The target is a nonstructural protein from an unclassified Microviridae virus, or possibly one domain of it.

Target sequence: MEPQRKGIYAVRDLVADYILSGLIMENTDAPAIRAFHDALANPQSMLAQHPKDYVLLDLGEINLDTGVIIGATPIIIATGSSWLEQKERAEL

Starting nanobody, numbered sequentially along the chain: DVQLQESGGGSVQAGGSLTLSCTASGLIYRSNAMGWYRQAPGKERELIATILDDGRTSYKDSVQGRFIITRDNTGDNTKSTVTLQMNRLKPEDTAVYYCNTLAGYPELQTWGQGTRVTVSS

Folding the sequences together gives this model.
Amino acid sequence: MEPQRKGIYAVRDLVADYILSGLIMENTDAPAIRAFHDALANPQSMLAQHPKDYVLLDLGEINLDTGVIIGATPIIIATGSSWLEQKERAEL
Amino acid sequence: DVQLQESGGGSVQAGGSLTLSCTASGLIYRSNAMGWYRQAPGKERELIATILDDGRTSYKDSVQGRFIITRDNTGDNTKSTVTLQMNRLKPEDTAVYYCNTLAGYPELQTWGQGTRVTVSS
């Protein structure tokens, strides 16, 4: 039986140069990217105020059966700048 | 309307090097982030390297220190070139390599044909 796992993701503030509090756990990159984009689109979120400052990182995974976390060197999988570019293009 | 053309693949022995190139045109060239992905037989496509338009890079642990992503945005505003220098290649690096933007959901991205890399022991 395969262990149940989830990816661990976080938002990095490129200007302040730190990871925002709150981890995102999703099965794959796609739902994590959707959650990141939803936050960028939410006027109540900090991310919506300066979308270009933020990127989404893949940090590793967690084994939900054991609680073991296997961390990885962070890799950028989505950016607020690219999301803003696409949003501005769609409004033209 | 998105154009991605990967090249530079081939067969090498373990320990060897290859340089992959990607030409991105259309709307992709304006993306602030480009990445290299690879897909080994029977595996899902995985992102292995990322480069931002400001020069920042990131890598999966499996290639960190061996692969170098670079990007050339000089010239006109309709195309860009992204390069992946692959050093100290291992048999587990055998895959078809693809480039793309990081802008959308992975399952909705339009992909090129990729370039095959085969590393023999």

Every statement about binding here comes from a computed assessment of a predicted structure, and neither structures nor outcomes were measured.

The first mutant combined L27M, R56G and Y105F, and predicted affinity fell sharply. In the starting baseline, CDR2's Arg56 rested on the target's Leu14 and CDR3's Tyr105 on its Arg34, while CDR1's Leu27 only grazed its Arg89. The mutant could not be placed reliably. Losing the arginine side chain or the tyrosine hydroxyl may have mattered.

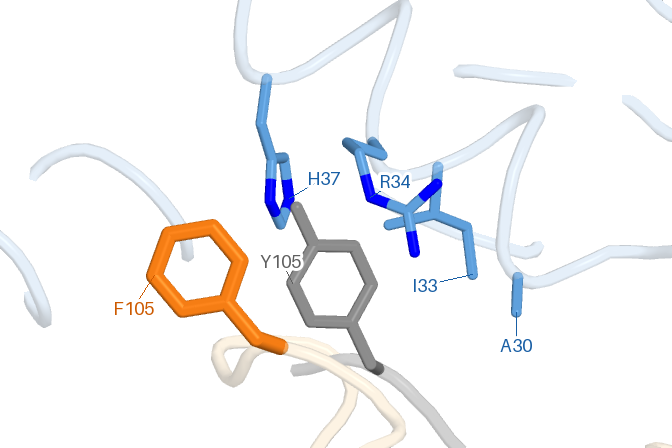
Y105F near the target's Ile33, Arg34 and His37, with the old side chain gray, the new one orange and target residues blue. Throughout, dashed lines are the polar contacts of just the one model drawn; the description keeps to bonds found in a majority of the models.

L27K, Y59I and L102R were predicted to weaken binding greatly, and no dependable complex emerged. The binder's Leu27 and Tyr59 had been marginal contacts, but Leu102 in CDR3 lay against the target's Ile76 and Ile77. A charged arginine is probably a poor match for that greasy strand.

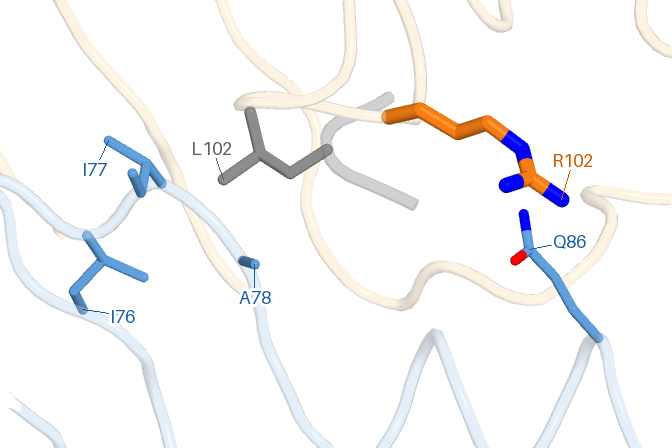
L102R, overlaid on the baseline pose, near the target's Ile76, Ile77 and Ala78.

With R30K, A103H and Y105Q, predicted affinity stayed about level. Binder position 30 made no lasting contact either way, and His103 leaned on the target's Gln86 as alanine had. Gln105 left the target's Arg34 and just brushed its His37. The binder's Asn32 lost a hydrogen bond to target Ser82, while its Tyr29 gained packing on target Glu85, perhaps an even trade. The baseline was unchanged.

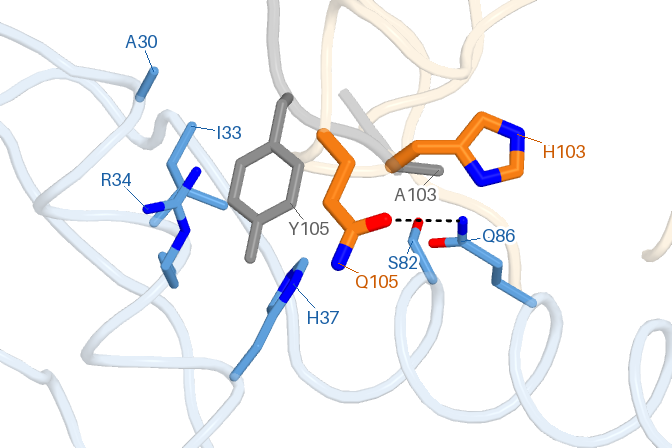
A103H and Y105Q with the target's Arg34, His37 and Gln86.

Next came S31K, N32D and Y105L, and predicted affinity increased. In CDR1, Lys31 reached the target's Glu85, where serine had made no regular contact, and Asp32 exchanged the hydrogen bond to target Ser82 for a salt bridge with Arg89. Leu105 covered the target's Ile33 as well as Arg34, though the binder's Leu102 slipped off target Ile76. Complementary charges along the target helix plausibly helped. All three edits entered the baseline.

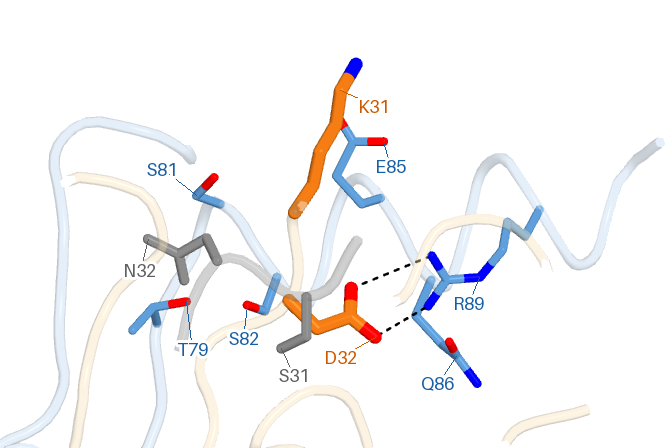
N32D and S31K beside the target's Ser82, Glu85 and Arg89.

The modelled interface deteriorated badly with L102T, L105E and E107Q, all in CDR3. The leucines had touched the target's Ile77, Ile33 and Arg34, and the binder's Glu107 had formed a salt bridge with that arginine. With no trustworthy pose to inspect, the likely explanation is that hydrophobic cover and a charge pair were removed together.

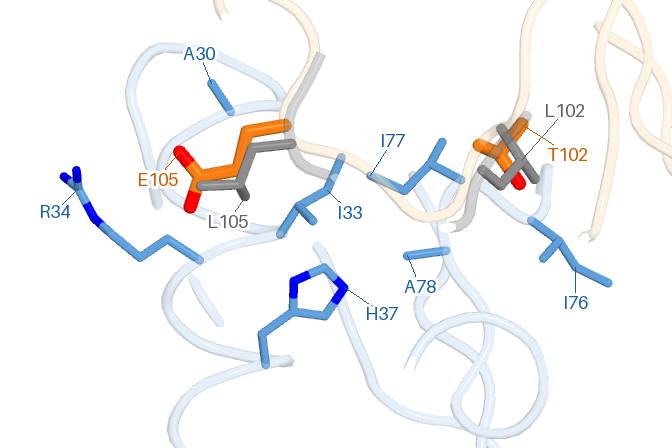
L105E and L102T near the target's Ile33, Arg34 and Ile77.

For L27Y, I28L and L102S, predicted affinity dropped steeply, and the docking was uncertain. The binder's Leu27 had rested on the target's Arg89, with Ile28 at its fringe. Serine at 102 offers little to the target's Ile77, and after arginine and threonine, this again suggested that the position prefers a hydrophobic side chain.

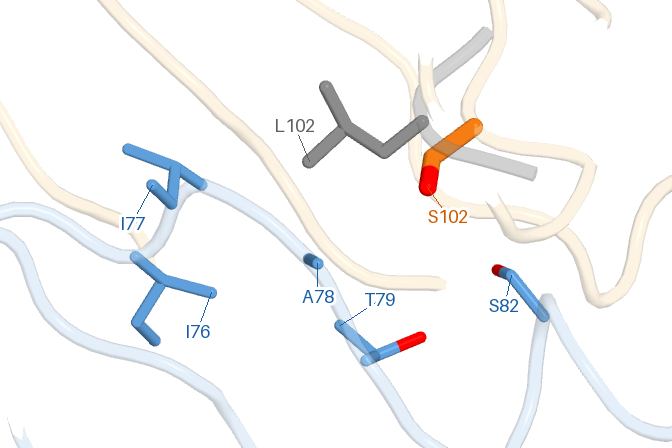
L102S, overlaid on the baseline pose, near the target's Ile76, Ile77 and Ala78.

I28Y, D32Q and Y59L brought a large decrease in predicted affinity, without a credible pose. The binder's Ile28 and Tyr59 had only skimmed the target. That leaves Asp32 as the natural suspect, since neutral glutamine cannot keep its salt bridge to the target's Arg89.

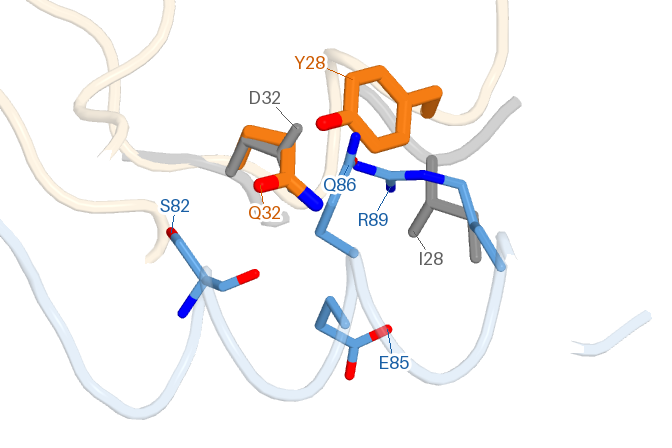
D32Q and I28Y, overlaid on the baseline pose, near the target's Glu85, Gln86 and Arg89.

A mutant carrying I28N, T50V and S58F was predicted to weaken binding severely, and its placement was unresolved. In CDR2, Thr50 and Ser58 had both hydrogen-bonded to the backbone of the target's Ile76, and they packed on its Ile76 and Ile75 respectively. Neither valine nor phenylalanine has a hydroxyl, so the strand's backbone probably lost its partners.

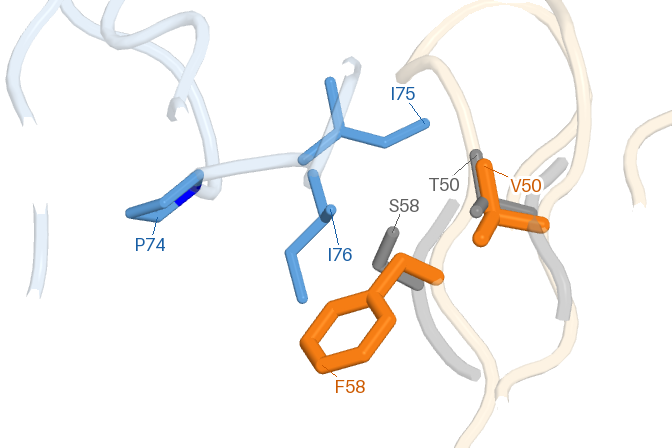
S58F and T50V by the target's Pro74, Ile75 and Ile76.

Predicted affinity also fell far with I28D, S58R and G104I, which gave no convincing complex. The binder's Ile28 and Gly104 had made only glancing contact, with the target's Arg89 and His37. Arginine may be too long for Ser58's place against the strand, and isoleucine could restrict a CDR3 turn that glycine allowed.

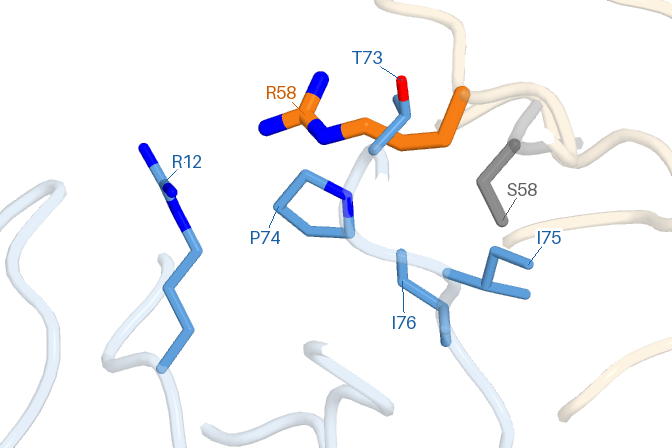
S58R near the target's Arg12, Ile75 and Ile76.

With R30N, A103P and L105Y, the modelled interface improved. Binder position 30 stayed out of contact, but CDR3 rearranged. Ala103 had touched the target's Ser82 and Gln86, whereas Pro103 took over from the binder's Pro106 on target Ile33. Tyr105 left leucine's site for the target's Trp83, Gln86, Lys87 and Ala90, hydrogen-bonding to Gln86 through backbone. The binder's Leu102 added target Ile76 and Ala78, and its Glu107 hydrogen-bonded to target His37.

The starting design's Tyr105 had sat on target Arg34, so proline may have reshaped the loop to give the ring a broader surface. All three edits were carried forward.

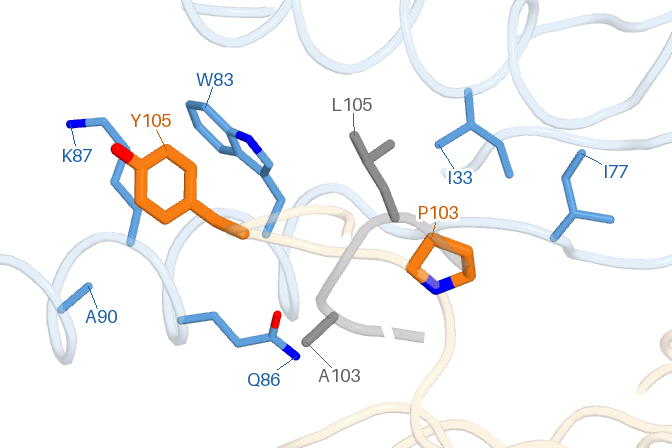
L105Y and A103P, with the old binder overlaid on the new pose, among the target's Ile33, Trp83, Gln86, Lys87 and Ala90.

S58D, Y59K and Y105G caused a major fall in predicted affinity. Asp58 kept the hydrogen bond to the target's Ile76 backbone and Lys59 remained peripheral, but Gly105 lost the ring's packing on the target helix, probably a heavy cost. The binder's Thr50 and Ala33 also lost hydrogen bonds to target Ile76 and Ser82, and its Asp32 came close to the like-charged target Glu85.

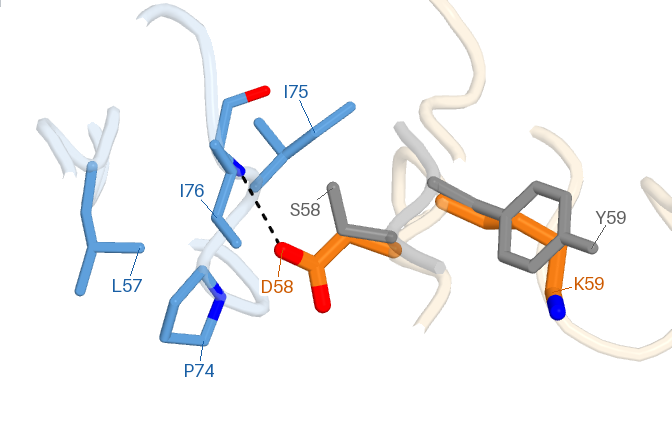
S58D and Y59K beside the target's Pro74, Ile75 and Ile76.

K31R, A33P and L52Y were predicted to weaken binding drastically, leaving the pose in doubt. The binder's Lys31 was by now scarcely in contact, but its Ala33 made a backbone hydrogen bond to the target's Ser82, and proline has no amide hydrogen to donate. Tyrosine may also have been too bulky where CDR2's Leu52 met target Ile76.

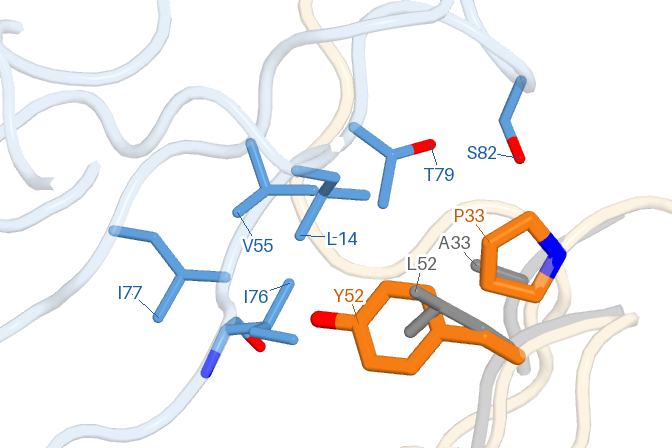
L52Y and A33P, overlaid on the baseline pose, near the target's Ile76, Thr79 and Ser82.

When A33P was combined with L52T and R56W, predicted affinity again plunged and no reliable pose was found. The shared proline is suspect but was never tested alone. Threonine also offered less hydrophobic surface to the target's Ile76, and tryptophan put a rigid ring where flexible Arg56 had met target Leu14.

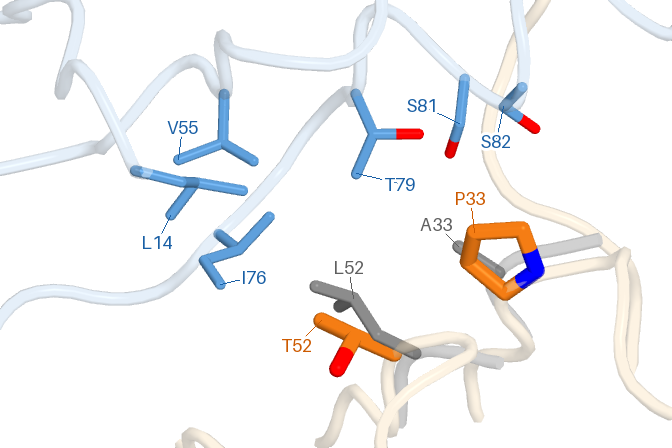
A33P and L52T near the target's Leu14, Ile76 and Ser82.

The modelled interface deteriorated greatly under T50W, Y59V and P103L, with no clear binding mode. Tryptophan may have crowded the target's Ile76, where the small Thr50 had packed and hydrogen-bonded. Leucine removed the proline that sat on target Ile33 and possibly shaped CDR3, while the binder's Tyr59 had offered little direct contact.

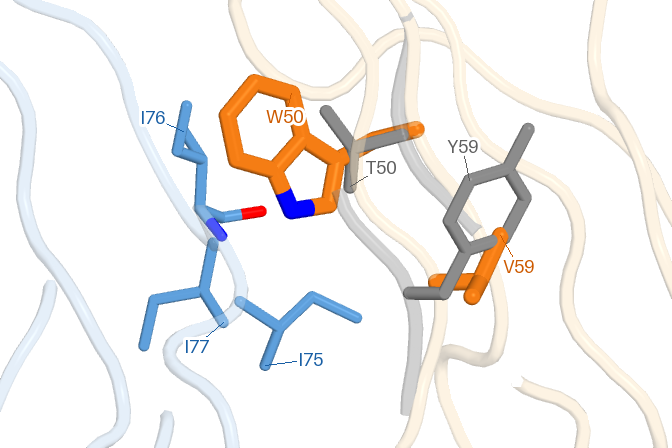
T50W and Y59V, overlaid on the baseline pose, along the target's Ile75, Ile76 and Ile77.

L27F, Y29Q and L52I came next, and predicted affinity rose. Phe27 kept leucine's backbone hydrogen bond to the target's Arg89 and spread its ring across Gln86, Arg89 and Ala90. Gln29 lay on that arginine as tyrosine had, and Ile52 touched target Thr79 in addition to Ile76. The binder's Asp53 and Arg56 gained hydrogen bonds to target Ser81 and the Leu14 backbone. Fuller packing on both helix and strand probably contributed, and this mutant became the baseline.

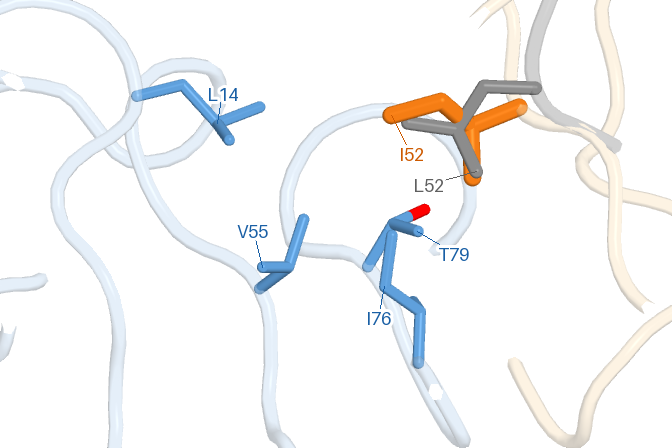
L52I among the target's Leu14, Val55, Ile76 and Thr79.

Predicted affinity decreased with F27L, Q29Y and E107D. Leu27 retained the backbone hydrogen bond but not the ring's packing, while Tyr29 still lay on the target's Arg89. Asp107, one carbon shorter than glutamate, lost hold of the target's Arg34 and His37, and the binder's Asp32 came off target Gln86. The loss cannot be assigned to either the ring or the shorter acid alone.

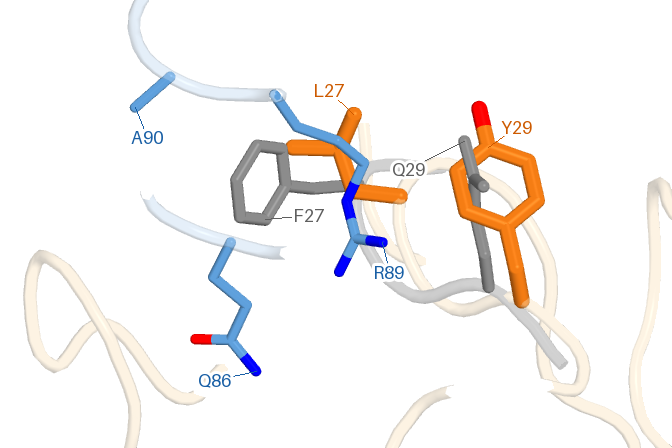
F27L and Q29Y against the target's Gln86, Arg89 and Ala90.

F27E, S58I and E107D were predicted to weaken binding substantially. Glu27 preserved only the backbone bond to the target's Arg89. Ile58 packed on the target's Ile75 and Ile76 but lost serine's hydrogen bond, and Asp107 touched target His37 without bridging to Arg34. The binder's Arg56 also left target Leu14. Extra hydrophobic contact on the strand apparently could not offset these losses.

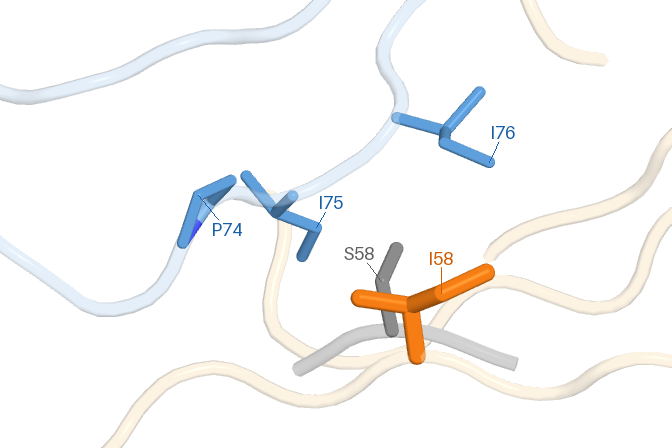
S58I beside the target's Pro74, Ile75 and Ile76.

With Q29T, D32K and Y105E, predicted affinity fell a long way. Thr29 left the target's Arg89, and Lys32 paired with target Glu85 but brought a positive charge near that arginine. Glu105 made no stable contact, and the binder's Phe27 lost its hydrogen bond and much of its packing. New links, from binder Arg56 to target Asp17 and binder Gly104 to target His37, did not appear to compensate.

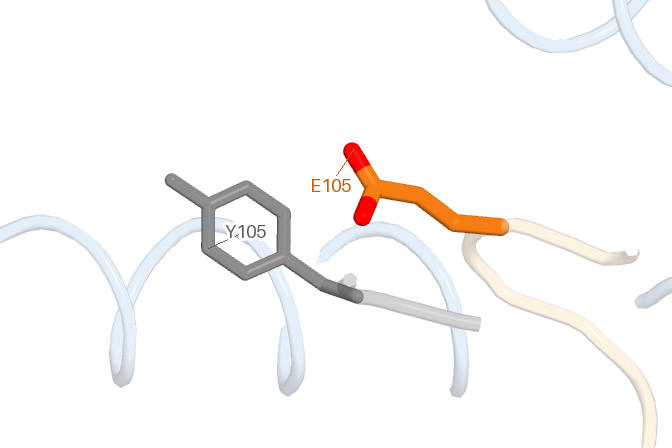
Y105E, with the old binder overlaid on the new pose and no target residue close enough to draw.

The best design overall was the baseline reached with L27F, Y29Q and L52I, which also carried R30N, S31K, N32D and A103P, with position 105 back at tyrosine. Its predicted affinity was far above the start's, and its interface was modelled with confidence.

Final sequence: DVQLQESGGGSVQAGGSLTLSCTASGFIQNKDAMGWYRQAPGKERELIATIIDDGRTSYKDSVQGRFIITRDNTGDNTKSTVTLQMNRLKPEDTAVYYCNTLPGYPELQTWGQGTRVTVSS

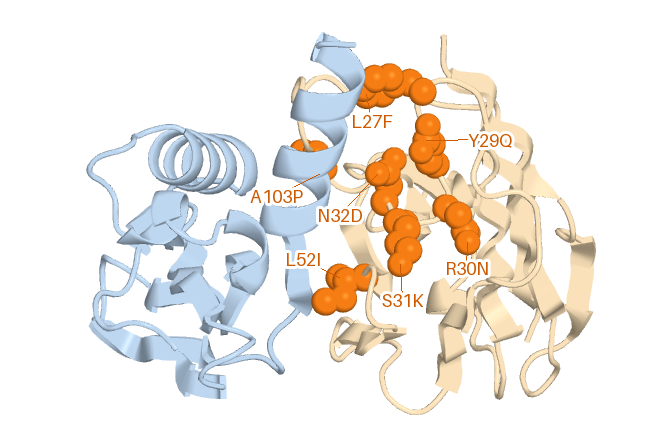
The final complex, with the target pale blue, the binder pale orange and side chains that differ from the start as orange spheres.

Since edits always came in groups, the preferences at individual positions are inferences. Along the target's Ile75 to Thr79 strand, the predictions favor medium-sized hydrophobic side chains, as in the binder's Leu47, Ile52 and Leu102, beside a small Thr50 and a Ser58 that hydrogen-bonds to the strand's backbone. The unedited framework residues Lys60 and Asp61 add a salt bridge to target Asp58 and hydrogen bonds to target Thr73.

On the target helix from Ser81 to Ala90, they favor aromatic rings at binder positions 27 and 105, an acid at 32 facing target Arg89, and alanine at 33 with its backbone available to target Ser82. On the other helix, they favor the binder's Pro103 against target Ile33 and a full-length glutamate at 107 to reach target Arg34 and His37.

The predictions argue against polar or charged replacements for binder Leu102, bulky residues at 50 or 58, proline at 33, a neutral or positive residue in place of Asp32, and giving up the Tyr105 ring once it sits by the target's Trp83.